Side-chain recognition between a minibinder and an Alistipes OmpH family protein

A phenylalanine stood out on a long helical stretch of the target, an OmpH family outer membrane protein from Alistipes. Its aromatic ring offered a nonpolar surface in a region otherwise rich in glutamines and charged residues. The starting design, a 63-residue minibinder of two helices joined by a loop, approached it with both helices. All structures and binding effects described here were predicted by computation, and none was measured.

Target sequence: MKTILKLTLVATLLVAGSSAYAQKFGYIKMDDLISLMPENDSAMVKLQALQKELSEQLEAVQVEFNTKALDYQKNAATLSDAVKEMRQKELDGVQQRYQELSQLATQQFQKAQMDLFDPVLKKAQAAIDKVSKENSFTLVFNTANEPLAYYNAATVTDILPLLKKELNLKDKPTTPVTDAAAPTAPATPAAK

Starting binder sequence: WRRRILQLLLASLEQVQEELRRVSRRMRRRGSSRREQRRMQQLQQMMPILMQMAFELIREMAR

This is the structural model for those sequences.
């Protein structure tokens, strides 16, 4: 009688103890989540439009420089010293305007990139937090850039399916774009 | 001599601008890749250098 009761009590504690000590770990490839979000698509379209606009503004100034430099090359032999100096000041002004515009374009693009993608990242993080808490995950790690030397993919849960349900995401058509990235800002001019 | 170098610099500016147009079109059609981003960045870094070199040569030729 007492021996059976002791065995039942020990078995109950072992089962209860096992449940209490089980840690639940998940992983998420953040890039995969973000690529499925329609907010990411909208942000990318807006960045591409801005990149196009900024590139066109820079092109207009470069074309002005090249046109004026070619005209000076053709006509310099017939110009007075005063006219030559005026044309050189004009070319210097165009070149300085290009450098200034390039710096401003870089700053504007970087700010737009942050302003457009920060809400997308915040929405993704909030969904990860909610899903992780609801499913009792102790740790969910981002597998982007391979931050761990090893993890057991068979026992660590991929939470992407849970996030698709939480955010009502749909799979996109397969596109072979493994190197795809957000548009980059126009490069800052090389410092003098 | 100096005039020939200036012609080369101005032709290089035109070539860099044309390649920038090509890269921009590819990035808009196919999305941007890291290789295309590096190519665009390289070309954009070259542009002010070539402009400065052309300006300095024009300034020296005017003396």
């Amino acid at each position: 009688m007492k021996t059976i009761l002791k065995l039942t009590l020990v078995a109950t504690l072992l089962v209860a103890g096992s449940s209490a000590y089980a840690q639940k770990f998940g992983y998420i490839k953040m890039d995969d989540l973000i690529s499925l979000m329609p907010e990411n698509d909208s942000a990318m379209v807006k960045l591409q439009a801005l990149q196009k606009e900024l590139s066109e503004q820079l092109e207009a100034v470069q074309v002005e420089f090249n046109t004026k430099a070619l005209d000076y090359q053709k006509n310099a032999a017939t110009l007075s010293d005063a006219v030559k100096e005026m044309r050189q000041k004009e070319l210097d002004g165009v070149q300085q305007r290009y450098q200034e515009l390039s710096q401003l374009a870089t700053q504007q693009f970087q700010k737009a990139q942050m302003d457009l993608f920060d809400p997308v990242l915040k929405k993704a993080q909030a969904a990860i937090d909610k899903v992780s808490k609801e499913n009792s995950f102790t740790l969910v790690f981002n597998t982007a850039n391979e931050p761990l030397a090893y993890y057991n993919a068979a026992t660590v849960t991929d939470i992407l399916p849970l996030l698709k349900k939480e955010l009502n995401l749909k799979d996109k058509p397969t596109t072979p774009v493994t190197d795809a990235a957000a548009p980059t800002a126009p490069a800052t001019p090389a410092a003098k | 001599w100096r005039r020939r170098i200036l012609q080369l610099l101005l032709a290089s500016l035109e070539q860099v601008q044309e390649e920038l147009r090509r890269v921009s079109r590819r990035m808009r059609r196919r999305g941007s890749s890291r290789r295309e981003q590096r190519r665009m960045q390289q070309l954009q870094q070259m542009m002010p250098i070539l402009m400065q070199m052309a300006f300095e040569l024009i300034r020296e030729m005017a003396r």

That phenylalanine, Phe65, was contacted by binder residues Leu13, Met51, Ala54 and Phe55. Each mutant carried a single substitution and was compared with the baseline, the best design up to that point.

The substitution Ile49Asp was made in the binder's second helix, and the predicted outcome for binding was essentially no change. The isoleucine had only grazed Ala190, near the target's C terminus, and the aspartate found no steady partner. Exchanging a hydrocarbon for a charge probably mattered little so far toward the edge of the interface. The starting design remained the baseline.

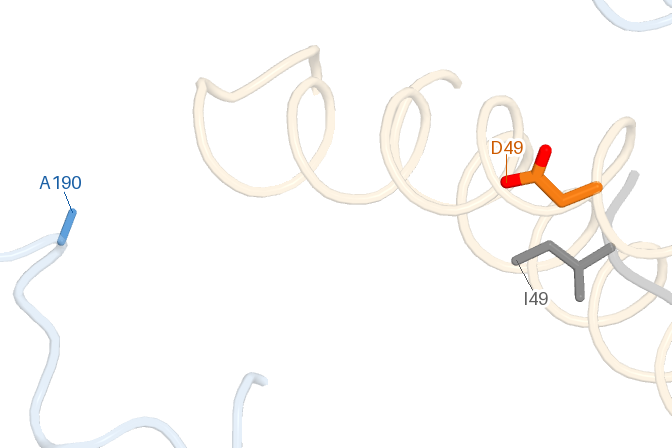
Binder substitution Ile49Asp beside target Ala190, with the old side chain in gray, the new one in orange and the target in blue. Here and below, any dashes link polar atoms that lie close in one sampled model; the text goes by what most predictions agree on, which may be fewer bonds.

The computed effect of Met51Phe was to reduce engagement of the target relative to the baseline. The methionine, in the second helix, had lain against target Phe65, Gln95 and Tyr98, whereas the mutant could not be placed with confidence. A flexible thioether chain can bend to fit between aromatic neighbors, and a rigid ring may have been unable to do the same. Methionine was retained.

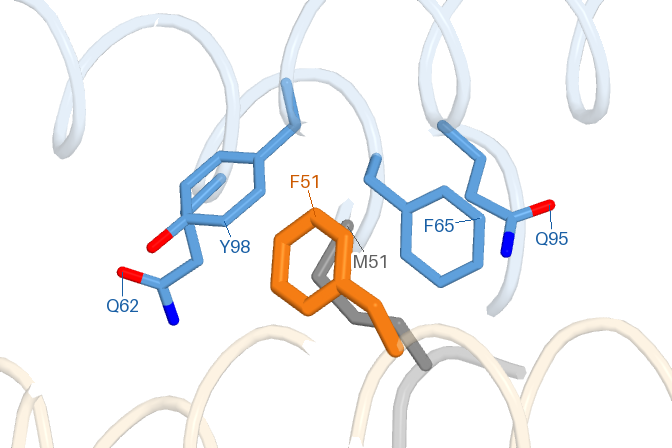
Met51Phe with target Gln62, Phe65, Gln95 and Tyr98.

The model suggested that Gln37Glu left affinity about where it was. Early in the second helix, the glutamine had hydrogen-bonded to the backbone of target Ala182 and rested against Thr184. The glutamate held neither contact, the pose shifted, and binder Leu13 came against target Asn66. The links to the target's tail thus appeared dispensable or replaceable, and the baseline stood.

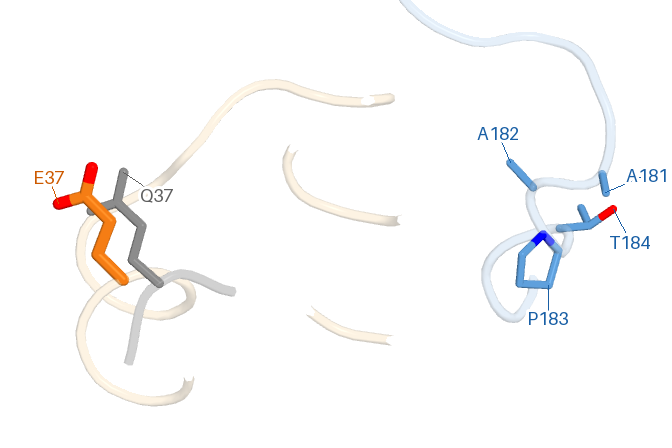
Gln37Glu with target Ala181, Ala182, Pro183 and Thr184.

Applied to the first helix, Arg21Gln was predicted to be detrimental to binding. The arginine had formed a salt bridge with target Glu59, and no reliable pose emerged for the mutant. Glutamine can donate hydrogen bonds but is shorter and uncharged, which suggested that polarity alone was not enough opposite this carboxylate. The substitution was discarded.

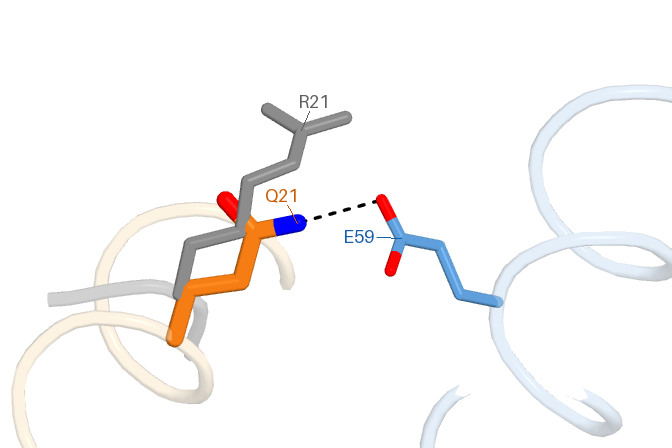
Arg21Gln with target Glu59.

In the Leu10Asn mutant, the binder's predicted hold on the target was weaker. The leucine had projected from the first helix onto target Ala69 and Leu70; with asparagine, the binder's position became uncertain. An amide gives up favorable contacts with water when it meets such a nonpolar patch and gains no side-chain hydrogen bond in return, a likely reason for the loss. Leucine stayed.

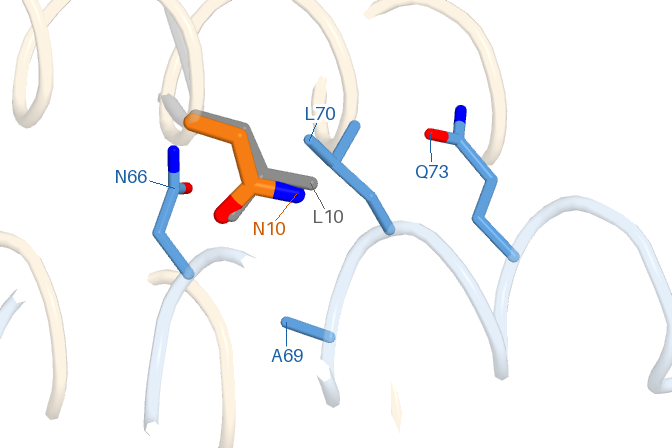
Leu10Asn, with the mutant laid onto the earlier design's pose, beside target Asn66, Ala69, Leu70 and Gln73.

Late in the first helix, the substitution Arg28Gln was made, and the predicted outcome was an improvement in binding. The arginine had leaned on target Lys52, bringing like charges together. The glutamine kept that packing and added a hydrogen bond to target Gln51, against which the neighboring binder Met27 now also settled. A neutral amide plausibly relieved repulsion while suiting the polar surface. This mutant became the baseline.

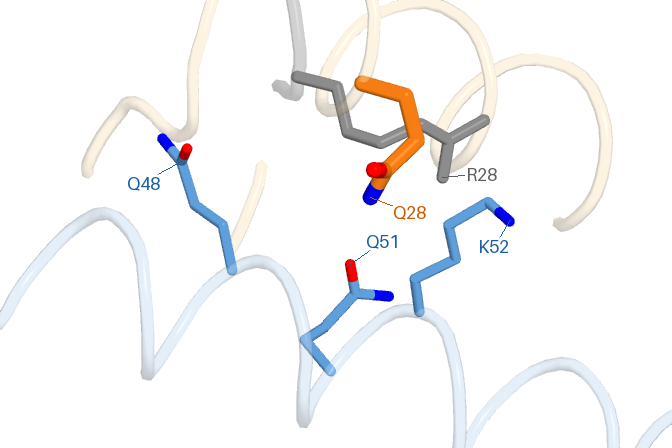
Arg28Gln with target Gln48, Gln51 and Lys52.

The modelled effect of Arg21Gly was a large reduction in engagement relative to the new baseline. The arginine had both packed against target Glu59 and paired with its charge, and the glycine mutant had no well-defined placement. As with glutamine, the positive charge was gone, but glycine also removed the entire side chain and tends to destabilize helices, either of which could have added to the cost. Arginine was kept.

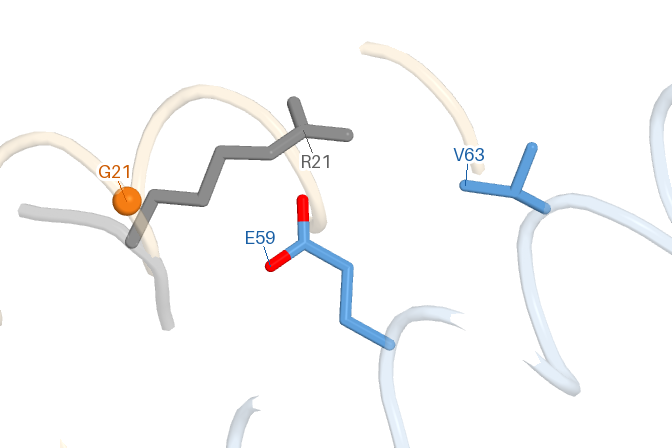
Arg21Gly with target Glu59 and Val63.

According to the model, Arg35Ser left affinity much as before. The arginine, near the start of the second helix, had only brushed target Asp179, and the serine made no lasting contact. Elsewhere, binder Gln28 lost its packing against target Lys52 without evident cost. A passing approach between opposite charges seemed to be worth little, and the baseline was unchanged.

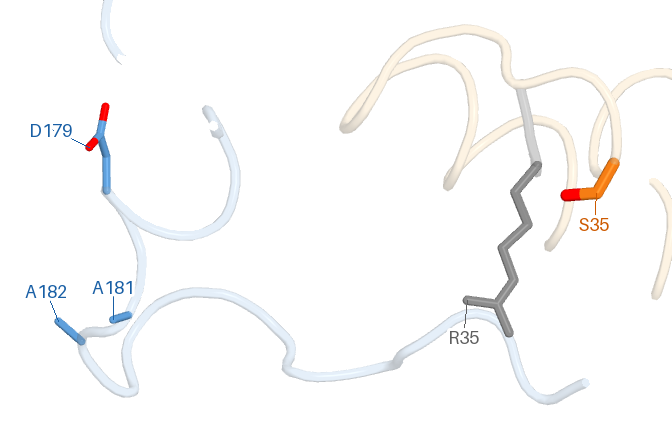
Arg35Ser with target Asp179, Ala181 and Ala182.

At the same position, Arg35Glu was predicted to be neutral for binding. The glutamate had no steady contact with the target; farther off, binder Gln7 came against target Gln73 and binder Pro48 parted from target Tyr98. Tolerance of a reversed charge argued that Arg35 and target Asp179 had never formed a significant pair. The substitution was not adopted.

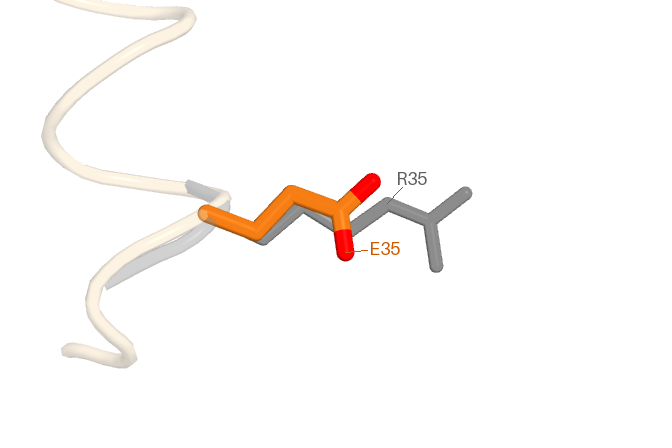
Arg35Glu, with the old binder laid onto the new pose and no target residue close enough to be drawn.

In the Gln52Arg mutant, the computed hold on the target was far stronger. The glutamine, in the second helix beside Met51, had hydrogen-bonded to target Gln95. The arginine preserved that bond, packed along Gln95 and formed a salt bridge with target Asp92. Its long chain and charged guanidinium group apparently allowed it to serve an amide and a carboxylate at once. The baseline now carried both Arg28Gln and Gln52Arg.

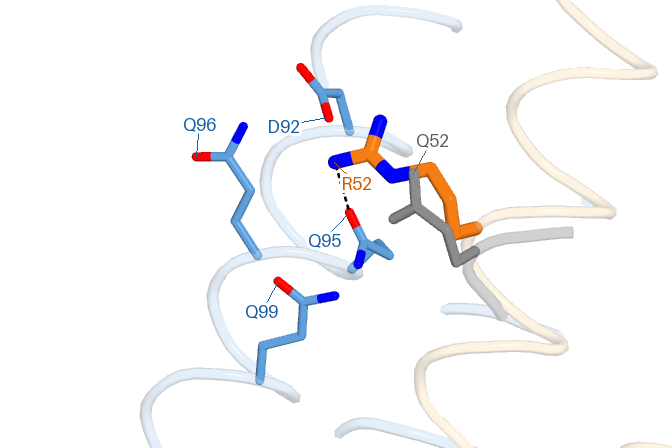
Gln52Arg with target Asp92, Gln95, Gln96 and Gln99.

The substitution Ile58Val was made late in the second helix, and the predicted outcome was a steep decline in binding. The isoleucine had fitted against target Ala69, Tyr72 and Leu91. Valine, shorter by one carbon, still met Tyr72 and Leu91 but no longer reached Ala69. Binder Arg52 also lost its packing on target Gln95, while binder Gln7 gained contact with target Gln73. The result suggested a hydrophobic recess that needed to be filled completely, and isoleucine was retained.

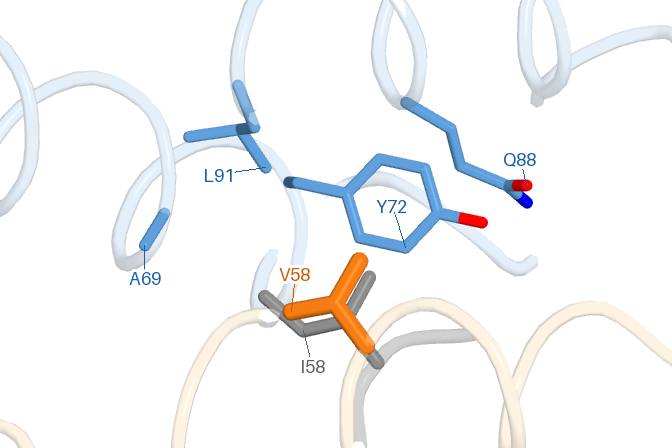
Ile58Val with target Ala69, Tyr72, Gln88 and Leu91.

With Gln7Thr, predicted engagement was comparable to that of the baseline. The glutamine, early in the first helix, had made only glancing contact with target Gln73, whereas the threonine hydrogen-bonded to it. The new bond brought no clear benefit, perhaps because polar groups at the rim of an interface are served about as well by water. The mutant was not carried forward.

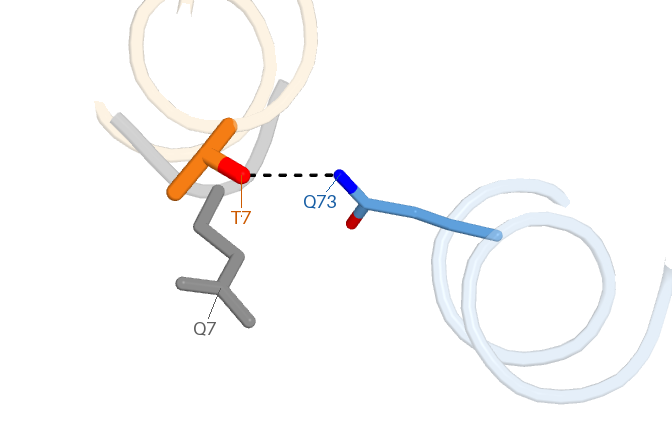
Gln7Thr with target Gln73.

The model indicated that Arg52Met left affinity far lower than before. The salt bridge to target Asp92 and the hydrogen bond to Gln95 both vanished, and the methionine merely skimmed Gln95 and Gln99. Binder Phe55 traded target Gln88 for Phe65, binder Met51 lost target Gln62, and binder Gln37 lost a contact it had by then made with target Phe109. Since methionine is also long and flexible, the advantage of arginine probably lay in its charged, hydrogen-bonding tip. Arg52 stayed.

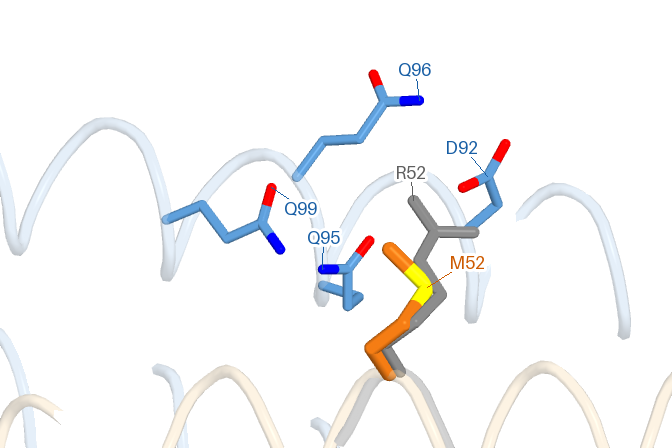
Arg52Met with target Asp92, Gln95, Gln96 and Gln99.

Introduced midway along the first helix, Leu20Trp was predicted to be unfavorable for binding. The leucine had scarcely reached target Tyr98, while the tryptophan lay against target Ser55, Leu58 and Glu59, and the pose shifted. Binder Leu10 gained contact with target Gln73, and binder Gln44 hydrogen-bonded to target Ser102. However, binder Gln17, Gln37 and Ile58 lost their packing on target Glu59, Phe109 and Leu91, respectively. The bulky indole seemed to win local contact at the expense of the wider fit, and it was set aside.

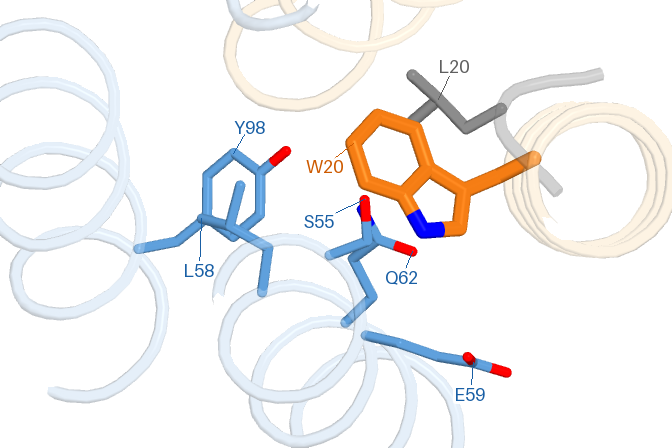
Leu20Trp with target Ser55, Leu58, Glu59, Gln62 and Tyr98.

In the Arg35Lys mutant, the predicted hold on the target was practically unchanged. Neither the arginine of this baseline nor the lysine touched the target steadily. Together with the serine and glutamate mutants, this pointed to a position outside the working interface, where charge made little difference. The baseline remained as it was.

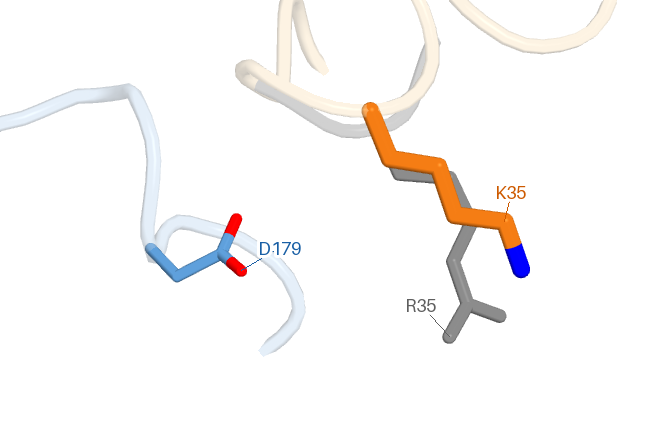
Arg35Lys with target Asp179.

In the loop between the binder's helices, the substitution Ser32Ile was made, and the predicted outcome was a large improvement in binding. The serine had only just reached target Leu47 and Phe109. The isoleucine nestled against both, as well as Met44, Gln48 and Gln51, and binder Gln28 gained a hydrogen bond from its backbone to target Gln48. The branched hydrocarbon evidently covered a largely nonpolar patch that the small hydroxyl side chain had left open, probably anchoring the loop. This mutant became the baseline.

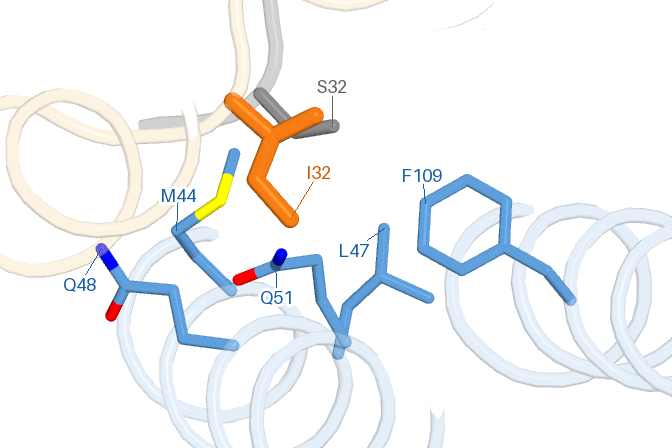
Ser32Ile with target Met44, Leu47, Gln48, Gln51 and Phe109.

The computed effect of Glu36Thr left engagement comparable to the baseline. Near the start of the second helix, neither the glutamate nor the threonine had a steady partner on the target, so removing the charge presumably disturbed nothing of importance. The substitution was not kept.

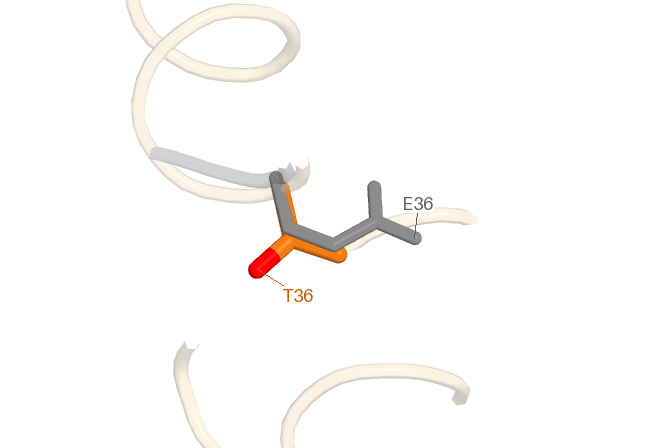
Glu36Thr, with no target residue close enough to be drawn.

The best design overall combined Arg28Gln, Gln52Arg and Ser32Ile. It was predicted to bind far better than the starting design, and its interface was modelled with confidence.

Final binder sequence: WRRRILQLLLASLEQVQEELRRVSRRMQRRGISRREQRRMQQLQQMMPILMRMAFELIREMAR

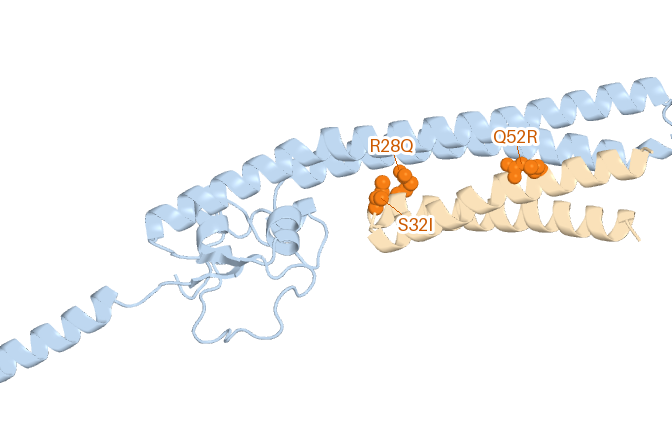
The whole final complex, with the target in pale blue, the binder in pale orange and the side chains that differ from the start as orange spheres.

The predictions favored a binder with closely fitted hydrophobic side chains at several points along the target. These were leucine at position 10 against target Ala69 and Leu70, a flexible methionine at 51 between target Phe65 and Tyr98, a full-length isoleucine at 58 against target Ala69, Tyr72 and Leu91, and an isoleucine at loop position 32 over target Met44, Leu47 and Phe109. Binder Leu13, Met47, Ala54 and Phe55 added to this packing, although they were never varied.

Among polar residues, the predictions favored arginine at 21 opposite target Glu59 and a neutral glutamine at 28 near target Gln48, Gln51 and Lys52. They also strongly favored arginine at 52, although its contacts with target Asp92 and Gln95 were not among those seen in the final complex, so that pairing was less certain. Binder positions 7, 35, 36, 37 and 49 tolerated the substitutions tried, and the target's tail offered no evident advantage. The changes predicted to weaken binding, and so best avoided, were removing the charge at 21 or 52, placing an amide at 10, shortening the side chain at 58, and introducing a bulky aromatic ring at 20 or 51.